The target is a BolA-like protein from Pseudomonadota: MTPTPEQIADMIRTHLPDADVEVRLYSGNDHFEMTVVSSAFIGKTRVAQHQMVYAALGEHMKQAIHALALKTAAPKE

The starting antibody Fv, numbered sequentially along each chain, is: VH: QITLKESGPTLVKPTQTLTLTCTFSGFSLDHPFLKVSWIRQPPGKALEWLASIDDEDDKIYNPSLKSRLTVTKDTSKNQVVLTMTNMDPVDTATYYCARSYKSTFDYWGQGTLVTVSS VL: DIQMTQSPSSLSTSVGDRVTITCRASQDISTKLAWYQQKPGKAPKLLIYDASNLRSGVASRFSGSGSGTDFTFTISSLQPEDVATYFCQQTLQPQDTFGQGTKLEIK

Computed backbone of the complex, before any changes:
């Protein structure tokens, strides 16, 4: 069962509690555009940041989410 | 204070290409939640979103108009440029540039009326 | 694409009256909806985001509610300066879509 944008944001905040998240749908219920801002990303490469988001989504990345356009960033001062 | 201002021709002939420039100040496109967008409004009609561009130069276009639209930016000048090809009298509208934060348009330019007429 | 339908298309009422405008989405958009005010000859002004959150600096007589497909915008006590057209916008899909607007006038 494909998670809703709100469920996806909650999964991310469970693993990244300070995260500010925007999730949008751009094709069906399984193609997502997502932006995640978290202090946990400070000092990390873009690949590492994305891997942290993928880990927060767990099995949904393999089963229910068919496409993800992902942006990650550390908070701005 | 955040401002945006549209500039460009106010009269265009059918088949010509329209180029509009949005010059903004008081913010930079340097945050992943920020975008600059073009929205138009034909006289007495609803708003119609045209295109958006973000800090990483990712662009999104209205699918019904995608073949006619190009949006670019010049970060050093705080400008976003819209190009729309093959203008027709039905494209007569007020054209706005606006800033969005998390998909809502929190600051708008005053708009510029573009008339397409022979 | 998500279609947004507003009702009524126009409304004429008295200063002090409660005003209610509705917006319906063609599919479930959760709370991803914004409301704008547009005065004649002016650009739209954002009033409410995420269905119910009042933008800073916006008068407290404005409010929004709803989720899913049905949304309501309310002015608790109409003021003369509230004469305008009001639009909703869905913010779920990147292809932003707007309602046709509701023109509000004072009798």
């Amino acid at each position: 069962m494909t998670p809703t944008p709100e469920q996806i944001a909650d999964m991310i905040r469970t693993h990244l509690p300070d995260a500010d998240v925007e999730v949008r749908l751009y094709s069906g219920n399984d193609h997502f555009e997502m932006t995640v801002v978290s202090s946990a990303f400070i000092g990390k490469t873009r690949v590492a940041q994305h891997q942290m988001v993928y880990a927060a989504l767990g099995e949904h990345m393999k089963q229910a989410i068919h496409a993800l356009a992902l942006k990650t960033a550390a908070p701005k001062e | 204070q955040i401002t945006l201002k549209e500039s460009g021709p106010t009269l265009v002939k059918p088949t010509q290409t329209l180029t509009l420039t949005c010059t903004f100040s008081g913010f930079s496109l340097d945050h992943p939640f920020l975008k600059v967008s073009w929205i138009r409004q034909p006289p007495g009609k609803a708003l119609e979103w045209l295109a958006s561009i973000d800090d990483e130069d990712d662009k999104i276009y209205n699918p019904s108009l995608k073949s006619r639209l190009t949006v670019t930016k010049d970060t050093s000048k705080n400008q976003v440029v819209l190009t729309m090809t093959n203008m027709d009298p039905v494209d007569t509208a007020t054209y706005y540039c606006a800033r969005s934060y998390k998909s809502t348009f929190d600051y708008w330019g005053q708009g510029t009326l573009v008339t397409v007429s022979s | 694409d998500i279609q947004m339908t507003q009702s009524p298309s126009s409304l004429s009422t008295s200063v002090g009256d409660r005003v209610t405008i509705t917006c319906r989405a063609s599919q479930d958009i959760s709370t991803k909806l914004a409301w704008y005010q547009q005065k004649p000859g002016k650009a739209p002004k954002l009033l409410i985001y995420d269905a119910s959150n009042l933008r800073s600096g916006v008068a407290s007589r404005f409010s929004g509610s709803g989720s899913g497909t049905d949304f309501t915008f309310t002015i608790s006590s109409l003021q003369p300066e509230d004469v305008a057209t009001y639009f909703c916008q869905q913010t779920l899909q990147p292809q932003d879509t707007f309602g046709q607007g509701t023109k509000l006038e004072i009798k």

Every structure and binding outcome described here comes from computation, not from experiment.

The starting design is the reference for round 1. What happens with tyrosine in place of heavy-chain Asp30 and asparagine in place of heavy-chain Tyr101? Asp30 hydrogen-bonds through its backbone to target Lys76, while Tyr101 only grazes target Asp20.

Result: The pair is predicted to be damaging and is dropped. The variant has no reliable modelled position on the target, so contacts cannot show which swap is responsible.

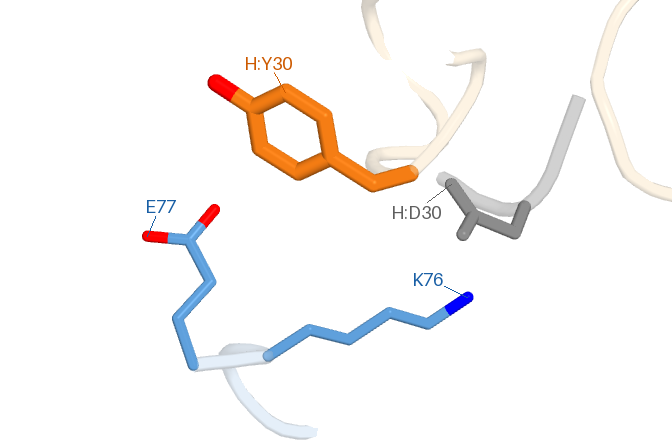
Tyrosine in place of heavy-chain Asp30 near target Lys76 and Glu77, with the old side chain gray, the new one orange and target residues blue. Dashes in these pictures mark polar contacts in a single prediction; only those that persist from model to model count as bonds in the text.

How does round 2 fare, with lysine in place of heavy-chain Phe33 and glutamine in place of light-chain Thr91? The phenyl ring lies across target Asp20, Val21, Glu22, Thr35 and Val37, and Thr91 brushes target Arg24.

Result: This is a far poorer predicted binder, and the reference stands. No dependable complex emerges. Putting a charge where a nonpolar ring rested is a plausible cause, though this round cannot separate the swaps.

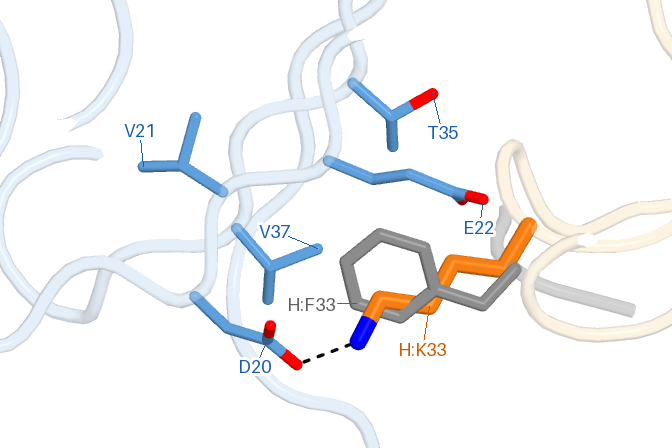
Lysine in place of heavy-chain Phe33, with target Asp20, Val21, Glu22, Thr35 and Val37.

In round 3, what comes of arginine in place of heavy-chain Ser103 and lysine in place of light-chain Ser30? Ser103 hydrogen-bonds to target Glu22 and Arg24, and Ser30 to target Glu6.

Result: The swaps are predicted to be strongly deleterious, and neither is kept. Their contacts are uncertain. Although each positive charge has a target glutamate nearby, long side chains may not fit where serines did, and target Arg24 could repel the arginine.

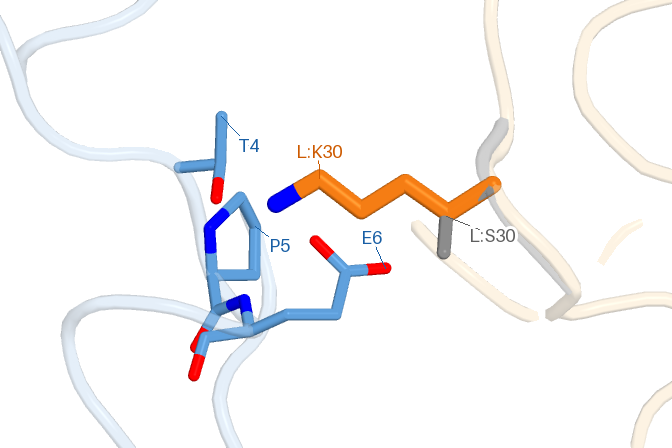
Lysine in place of light-chain Ser30, overlaid on the reference pose beside target Thr4, Pro5 and Glu6.

Round 4 puts tyrosine in place of heavy-chain Phe33. What does an added hydroxyl do to the ring resting on target Asp20, Val21, Glu22, Thr35 and Val37?

Result: Tyrosine makes a poorer predicted binder, so phenylalanine stays. The variant cannot be placed with confidence, but the outcome suggests that being aromatic is not enough. The hydroxyl may be crowded, or buried without a partner.

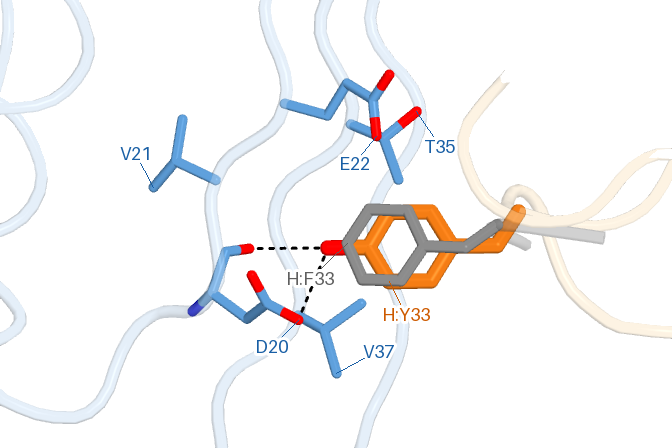
Tyrosine in place of heavy-chain Phe33, with target Asp20, Val21, Glu22, Thr35 and Val37.

Heavy-chain Asp54 forms a salt bridge with target Lys71. What follows in round 5 from glutamine in place of Asp54?

Result: The swap is predicted to be neutral, leaving the reference unchanged. Glutamine hydrogen-bonds to the same lysine, which probably compensates for the salt bridge. Elsewhere, heavy-chain Asp30 loses its bond to target Lys76, and heavy-chain Asp58 comes near the like charge of target Glu33.

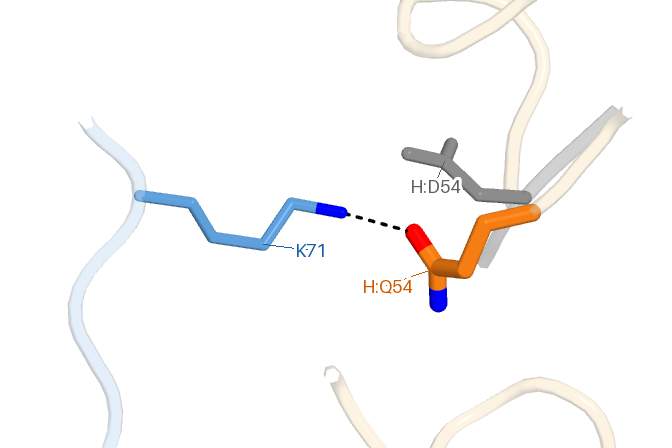
Glutamine in place of heavy-chain Asp54, beside target Lys71.

What about isoleucine in place of light-chain Asp96, in round 6? The aspartate makes a salt bridge with target Arg24.

Result: Isoleucine is predicted to be tolerated, but is not adopted. It finds no lasting target contact. The salt bridges from heavy-chain Lys35 to target Glu33 and heavy-chain Asp58 to target Lys71 also go, as does the backbone bond from light-chain Gln93 to target Arg24. Light-chain Thr31 gains a hydrogen bond to target Glu6, which hardly explains why the losses cost so little.

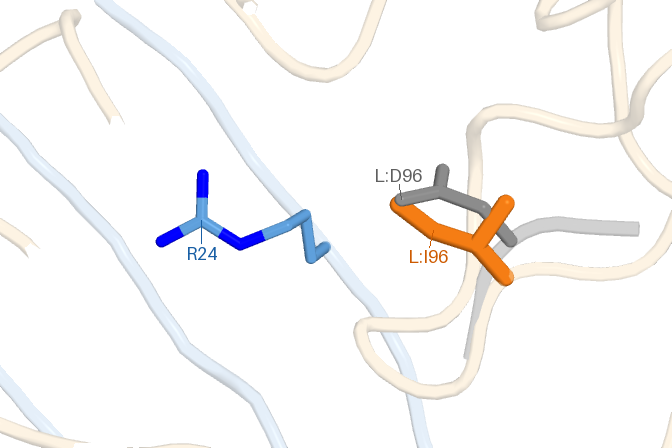
Isoleucine in place of light-chain Asp96, beside target Arg24.

Light-chain Pro94 rests against target Arg24 and Tyr26, and its backbone hydrogen-bonds to that arginine. How does round 7 turn out, with glutamate in place of Pro94?

Result: The variant is a better predicted binder and becomes the reference. Glu94 lies against target Tyr26 and forms a backbone-to-backbone hydrogen bond with target Leu25. Proline has no amide hydrogen to donate, so replacing it probably lets the loop pair with this target strand. The gain comes despite the nearby negative charge of target Glu33 and the loss of the salt bridge from heavy-chain Asp58 to target Lys71.

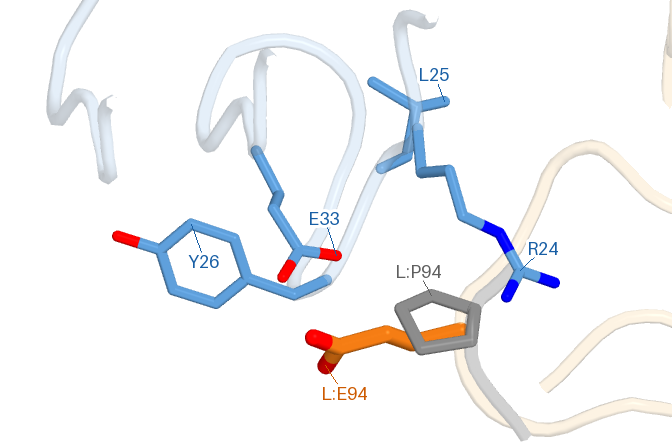
Glutamate in place of light-chain Pro94, with target Arg24, Leu25, Tyr26 and Glu33.

What does valine in place of heavy-chain Pro32 do in round 8? In the reference, this proline sits against target Val37 and Ala73, with a backbone hydrogen bond to target Lys71.

Result: Predicted binding is about the same, and proline remains. Valine contacts target Thr35, Lys71 and Ala73, while heavy-chain Asp58 regains its salt bridge to that lysine. One small nonpolar residue seems to serve as well as the other.

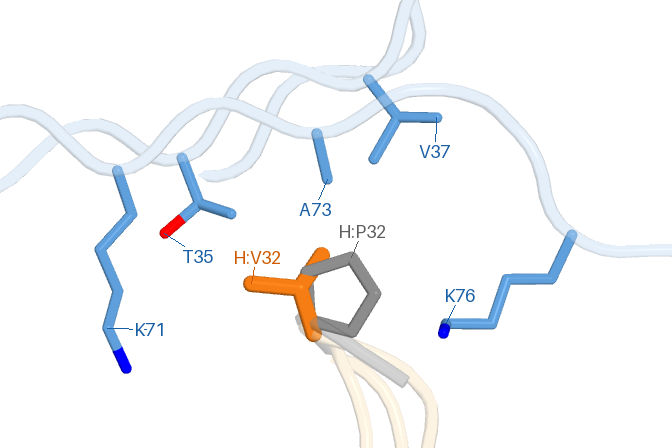
Valine in place of heavy-chain Pro32, with target Thr35, Val37, Lys71 and Ala73.

Round 9 combines tyrosine in place of light-chain Lys32 with leucine in place of light-chain Glu94. Lys32 has no persistent target contact, whereas Glu94 bonds to the backbone of target Leu25 and touches target Tyr26, close to Glu33. Does the prediction move?

Result: Together the swaps are predicted to be neutral, so the reference holds. Tyrosine only skims target Pro5, Glu6 and Val23. Leucine lies against target Arg24, Tyr26 and Glu33 and preserves the backbone bond, which may be what matters most there.

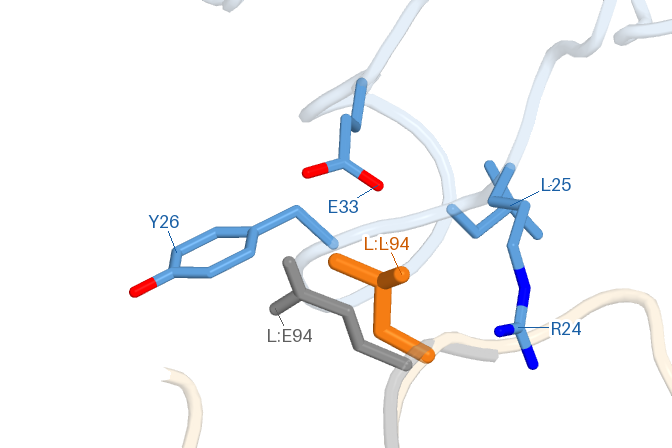
Leucine in place of light-chain Glu94, with target Arg24, Leu25, Tyr26 and Glu33.

In round 10, what is the effect of threonine in place of heavy-chain Ser103 and valine in place of light-chain Gln93? Ser103 hydrogen-bonds to target Glu22 and Arg24 and nestles against the latter, while Gln93 bonds to the same arginine through its backbone.

Result: A much poorer predicted binder emerges and is set aside. It has no trustworthy pose. Both new residues branch next to the backbone and might crowd target Arg24, but neither can be blamed individually.

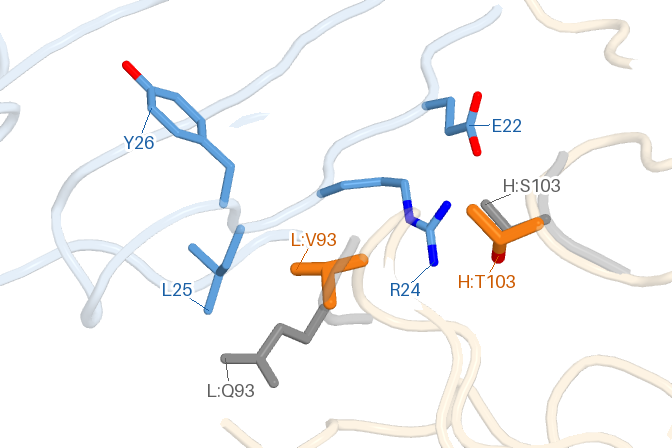
Valine in place of light-chain Gln93 and threonine in place of heavy-chain Ser103, overlaid on the reference pose with target Glu22, Arg24, Leu25 and Tyr26.

Where does round 11 lead, with asparagine in place of heavy-chain Phe33 and tyrosine in place of light-chain Thr91? Phe33 covers target Asp20, Val21, Glu22, Thr35 and Val37, and Thr91 just reaches target Arg24.

Result: The combination is predicted to be deleterious and goes no further. Asparagine makes only glancing contact with target Asp20, Thr35 and Val37, while the tyrosine's backbone bonds to target Arg24. Heavy-chain His31 picks up target Val37, Ala73 and Ala74, but heavy-chain Asp30 loses its bond to target Lys76, and heavy-chain Asp55 and Glu56 lose contacts with target Lys71. The new contacts probably fail to make up for these losses and the missing ring.

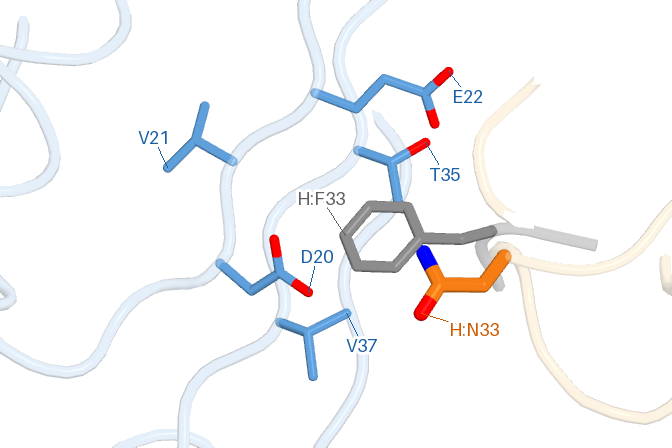
Asparagine in place of heavy-chain Phe33, with target Asp20, Val21, Glu22, Thr35 and Val37.

Round 12 brings glutamine in place of light-chain Thr91 and tyrosine in place of light-chain Leu92. Thr91 lightly touches target Arg24, while Leu92 leans on target Pro5 and Leu25 and pairs with the latter's backbone. How does the design respond?

Result: This pair is predicted to be severely damaging, and the reference is retained. No convincing pose is found. The larger side chains may disturb the loop's pairing with the target strand, although their separate effects are unknown.

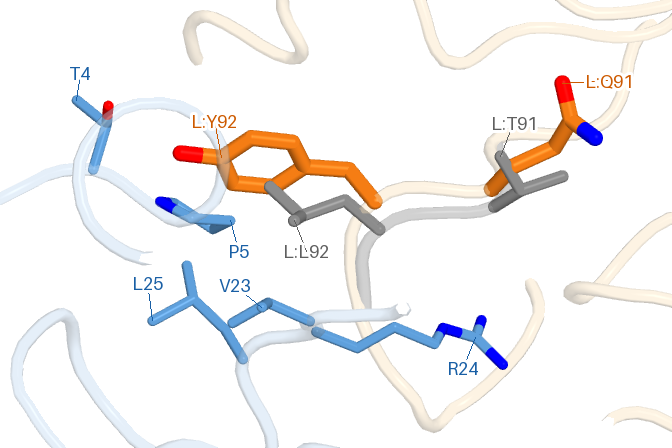
Tyrosine in place of light-chain Leu92 and glutamine in place of light-chain Thr91, with target Pro5, Val23, Arg24 and Leu25.

What does leucine in place of light-chain Glu94 do alone, in round 13? The glutamate touches target Tyr26, sits near target Glu33 and pairs with the backbone of target Leu25.

Result: Leucine is predicted to be tolerated, and the reference keeps glutamate. The backbone bond survives, leucine meets target Arg24, Tyr26 and Glu33, and heavy-chain Glu56 gains a salt bridge to target Lys71. That such different side chains fare alike suggests that the gain in round 7 comes from the backbone.

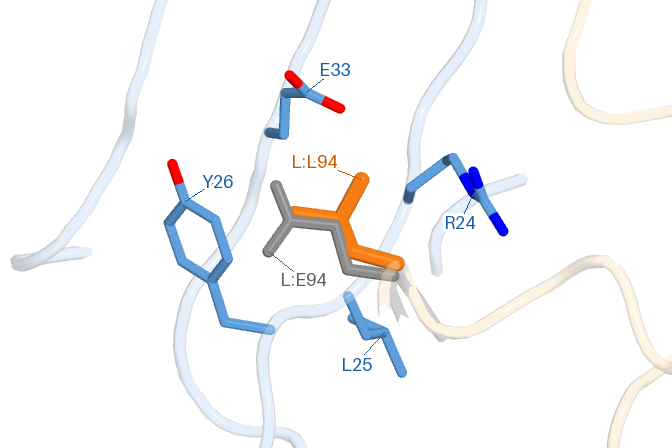
Leucine in place of light-chain Glu94, beside target Arg24, Leu25, Tyr26 and Glu33.

In round 14, how does lysine in place of heavy-chain Phe33 fare by itself? The ring it replaces spans target Asp20, Val21, Glu22, Thr35 and Val37.

Result: Lysine alone gives a far poorer predicted binder and is discarded. Its placement is unresolved, but the nearby acidic residues apparently cannot compensate for the lost nonpolar packing. This swap could be enough to account for round 2.

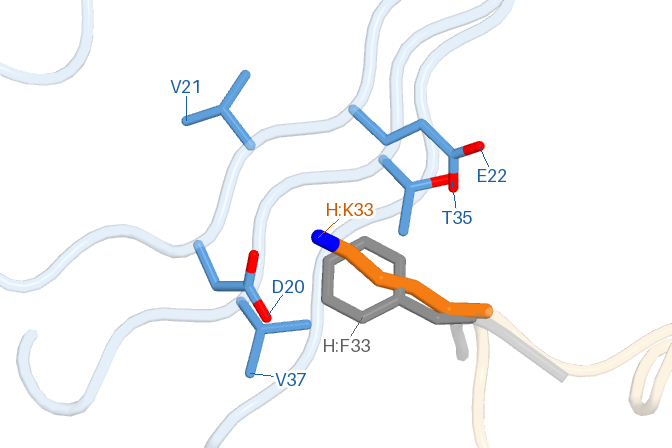
Lysine in place of heavy-chain Phe33, beside target Asp20, Val21, Glu22, Thr35 and Val37.

And what of histidine in place of heavy-chain Phe33 in round 15, on that same patch around target Thr35 and Val37?

Result: Histidine is predicted to be highly deleterious, so phenylalanine is kept. There is no reliable complex to inspect. Every replacement tried here is more polar than phenylalanine, which suggests a preference for a fully nonpolar ring.

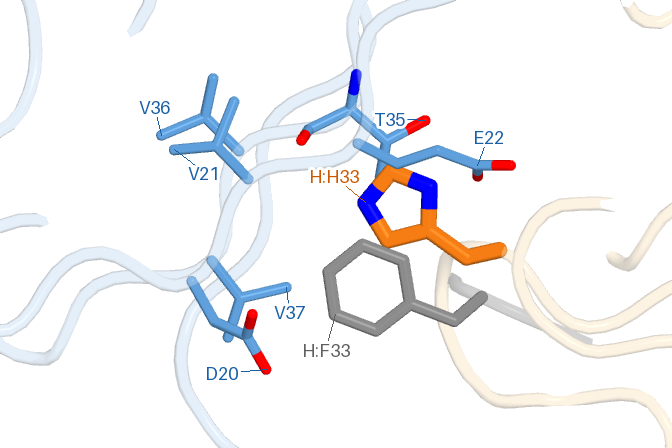
Histidine in place of heavy-chain Phe33, overlaid on the reference pose with target Asp20 to Glu22 and Thr35 to Val37.

Round 16 joins leucine in place of light-chain Glu94 with glutamate in place of light-chain Gln95. Glu94 pairs with target Leu25 and touches target Tyr26 near Glu33, while Gln95 has no stable target contact. What is the outcome?

Result: The pair is predicted to be advantageous and becomes the reference. Leu94 keeps the backbone bond and contacts target Arg24, Tyr26 and Glu33. Glu95 rests on target Tyr26 and hydrogen-bonds to the backbone of target Ser27. The pose also shifts: heavy-chain Phe33 leaves target Asp20 and Glu22 for Lys71, Thr72 and Ala73, and heavy-chain Asp30 loses its bond to target Lys76. Since leucine alone is neutral, Glu95 probably supplies the gain, though it may need Leu94 beside it.

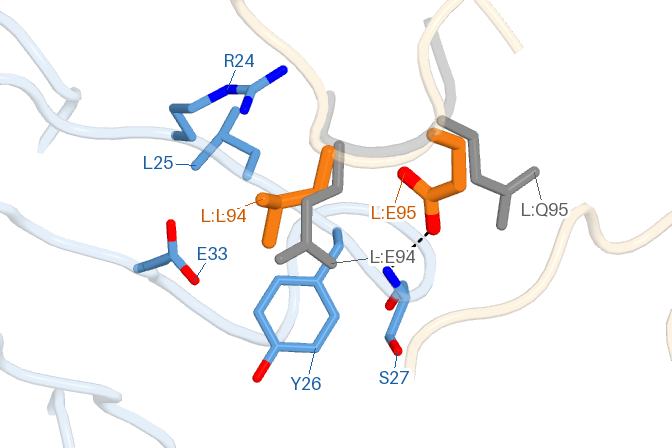
Leucine in place of light-chain Glu94 and glutamate in place of light-chain Gln95, with target Arg24 to Ser27 and Glu33.

The best design overall carries leucine in place of light-chain Pro94 and glutamate in place of light-chain Gln95. It is a far better predicted binder than the start, with an interface modelled at moderate confidence.

Its sequence is: VH: QITLKESGPTLVKPTQTLTLTCTFSGFSLDHPFLKVSWIRQPPGKALEWLASIDDEDDKIYNPSLKSRLTVTKDTSKNQVVLTMTNMDPVDTATYYCARSYKSTFDYWGQGTLVTVSS VL: DIQMTQSPSSLSTSVGDRVTITCRASQDISTKLAWYQQKPGKAPKLLIYDASNLRSGVASRFSGSGSGTDFTFTISSLQPEDVATYFCQQTLQLEDTFGQGTKLEIK

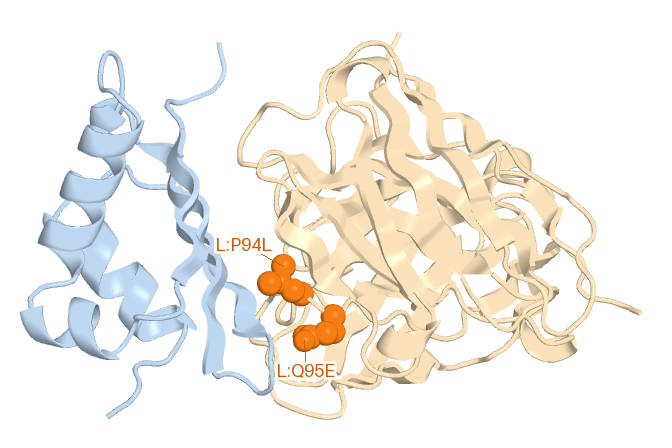
The whole final complex, with the target pale blue, the binder pale orange and side chains that differ from the start as orange spheres.

Against this target, the predictions favor a light-chain loop whose backbone pairs with target Leu25 through positions 92 and 94. They favor keeping light-chain Leu92 and having a free backbone amide at 94, where leucine and glutamate both outdo proline. Next to Leu94, they prefer glutamate at light-chain 95, reaching target Tyr26 and Ser27.

On the heavy chain, they favor the nonpolar ring of Phe33 over target Thr35 and Val37, and probably the small, polar Ser103 beside target Glu22 and Arg24. Salt bridges surround these contacts, linking heavy-chain Lys35, Asp54, Glu56 and Lys102 to target Glu33, Lys71, Arg46 and Asp20 respectively, and light-chain Asp96 to target Arg24. The charges at heavy-chain 54 and light-chain 96 each appear dispensable in the starting design.

The predictions argue most clearly against polar or charged replacements for heavy-chain Phe33, even tyrosine. Larger or branched residues at heavy-chain 103 and light-chain 91 to 93 also look risky, as do lysine at light-chain 30, tyrosine at heavy-chain 30 and asparagine at heavy-chain 101, though that evidence comes only from paired swaps.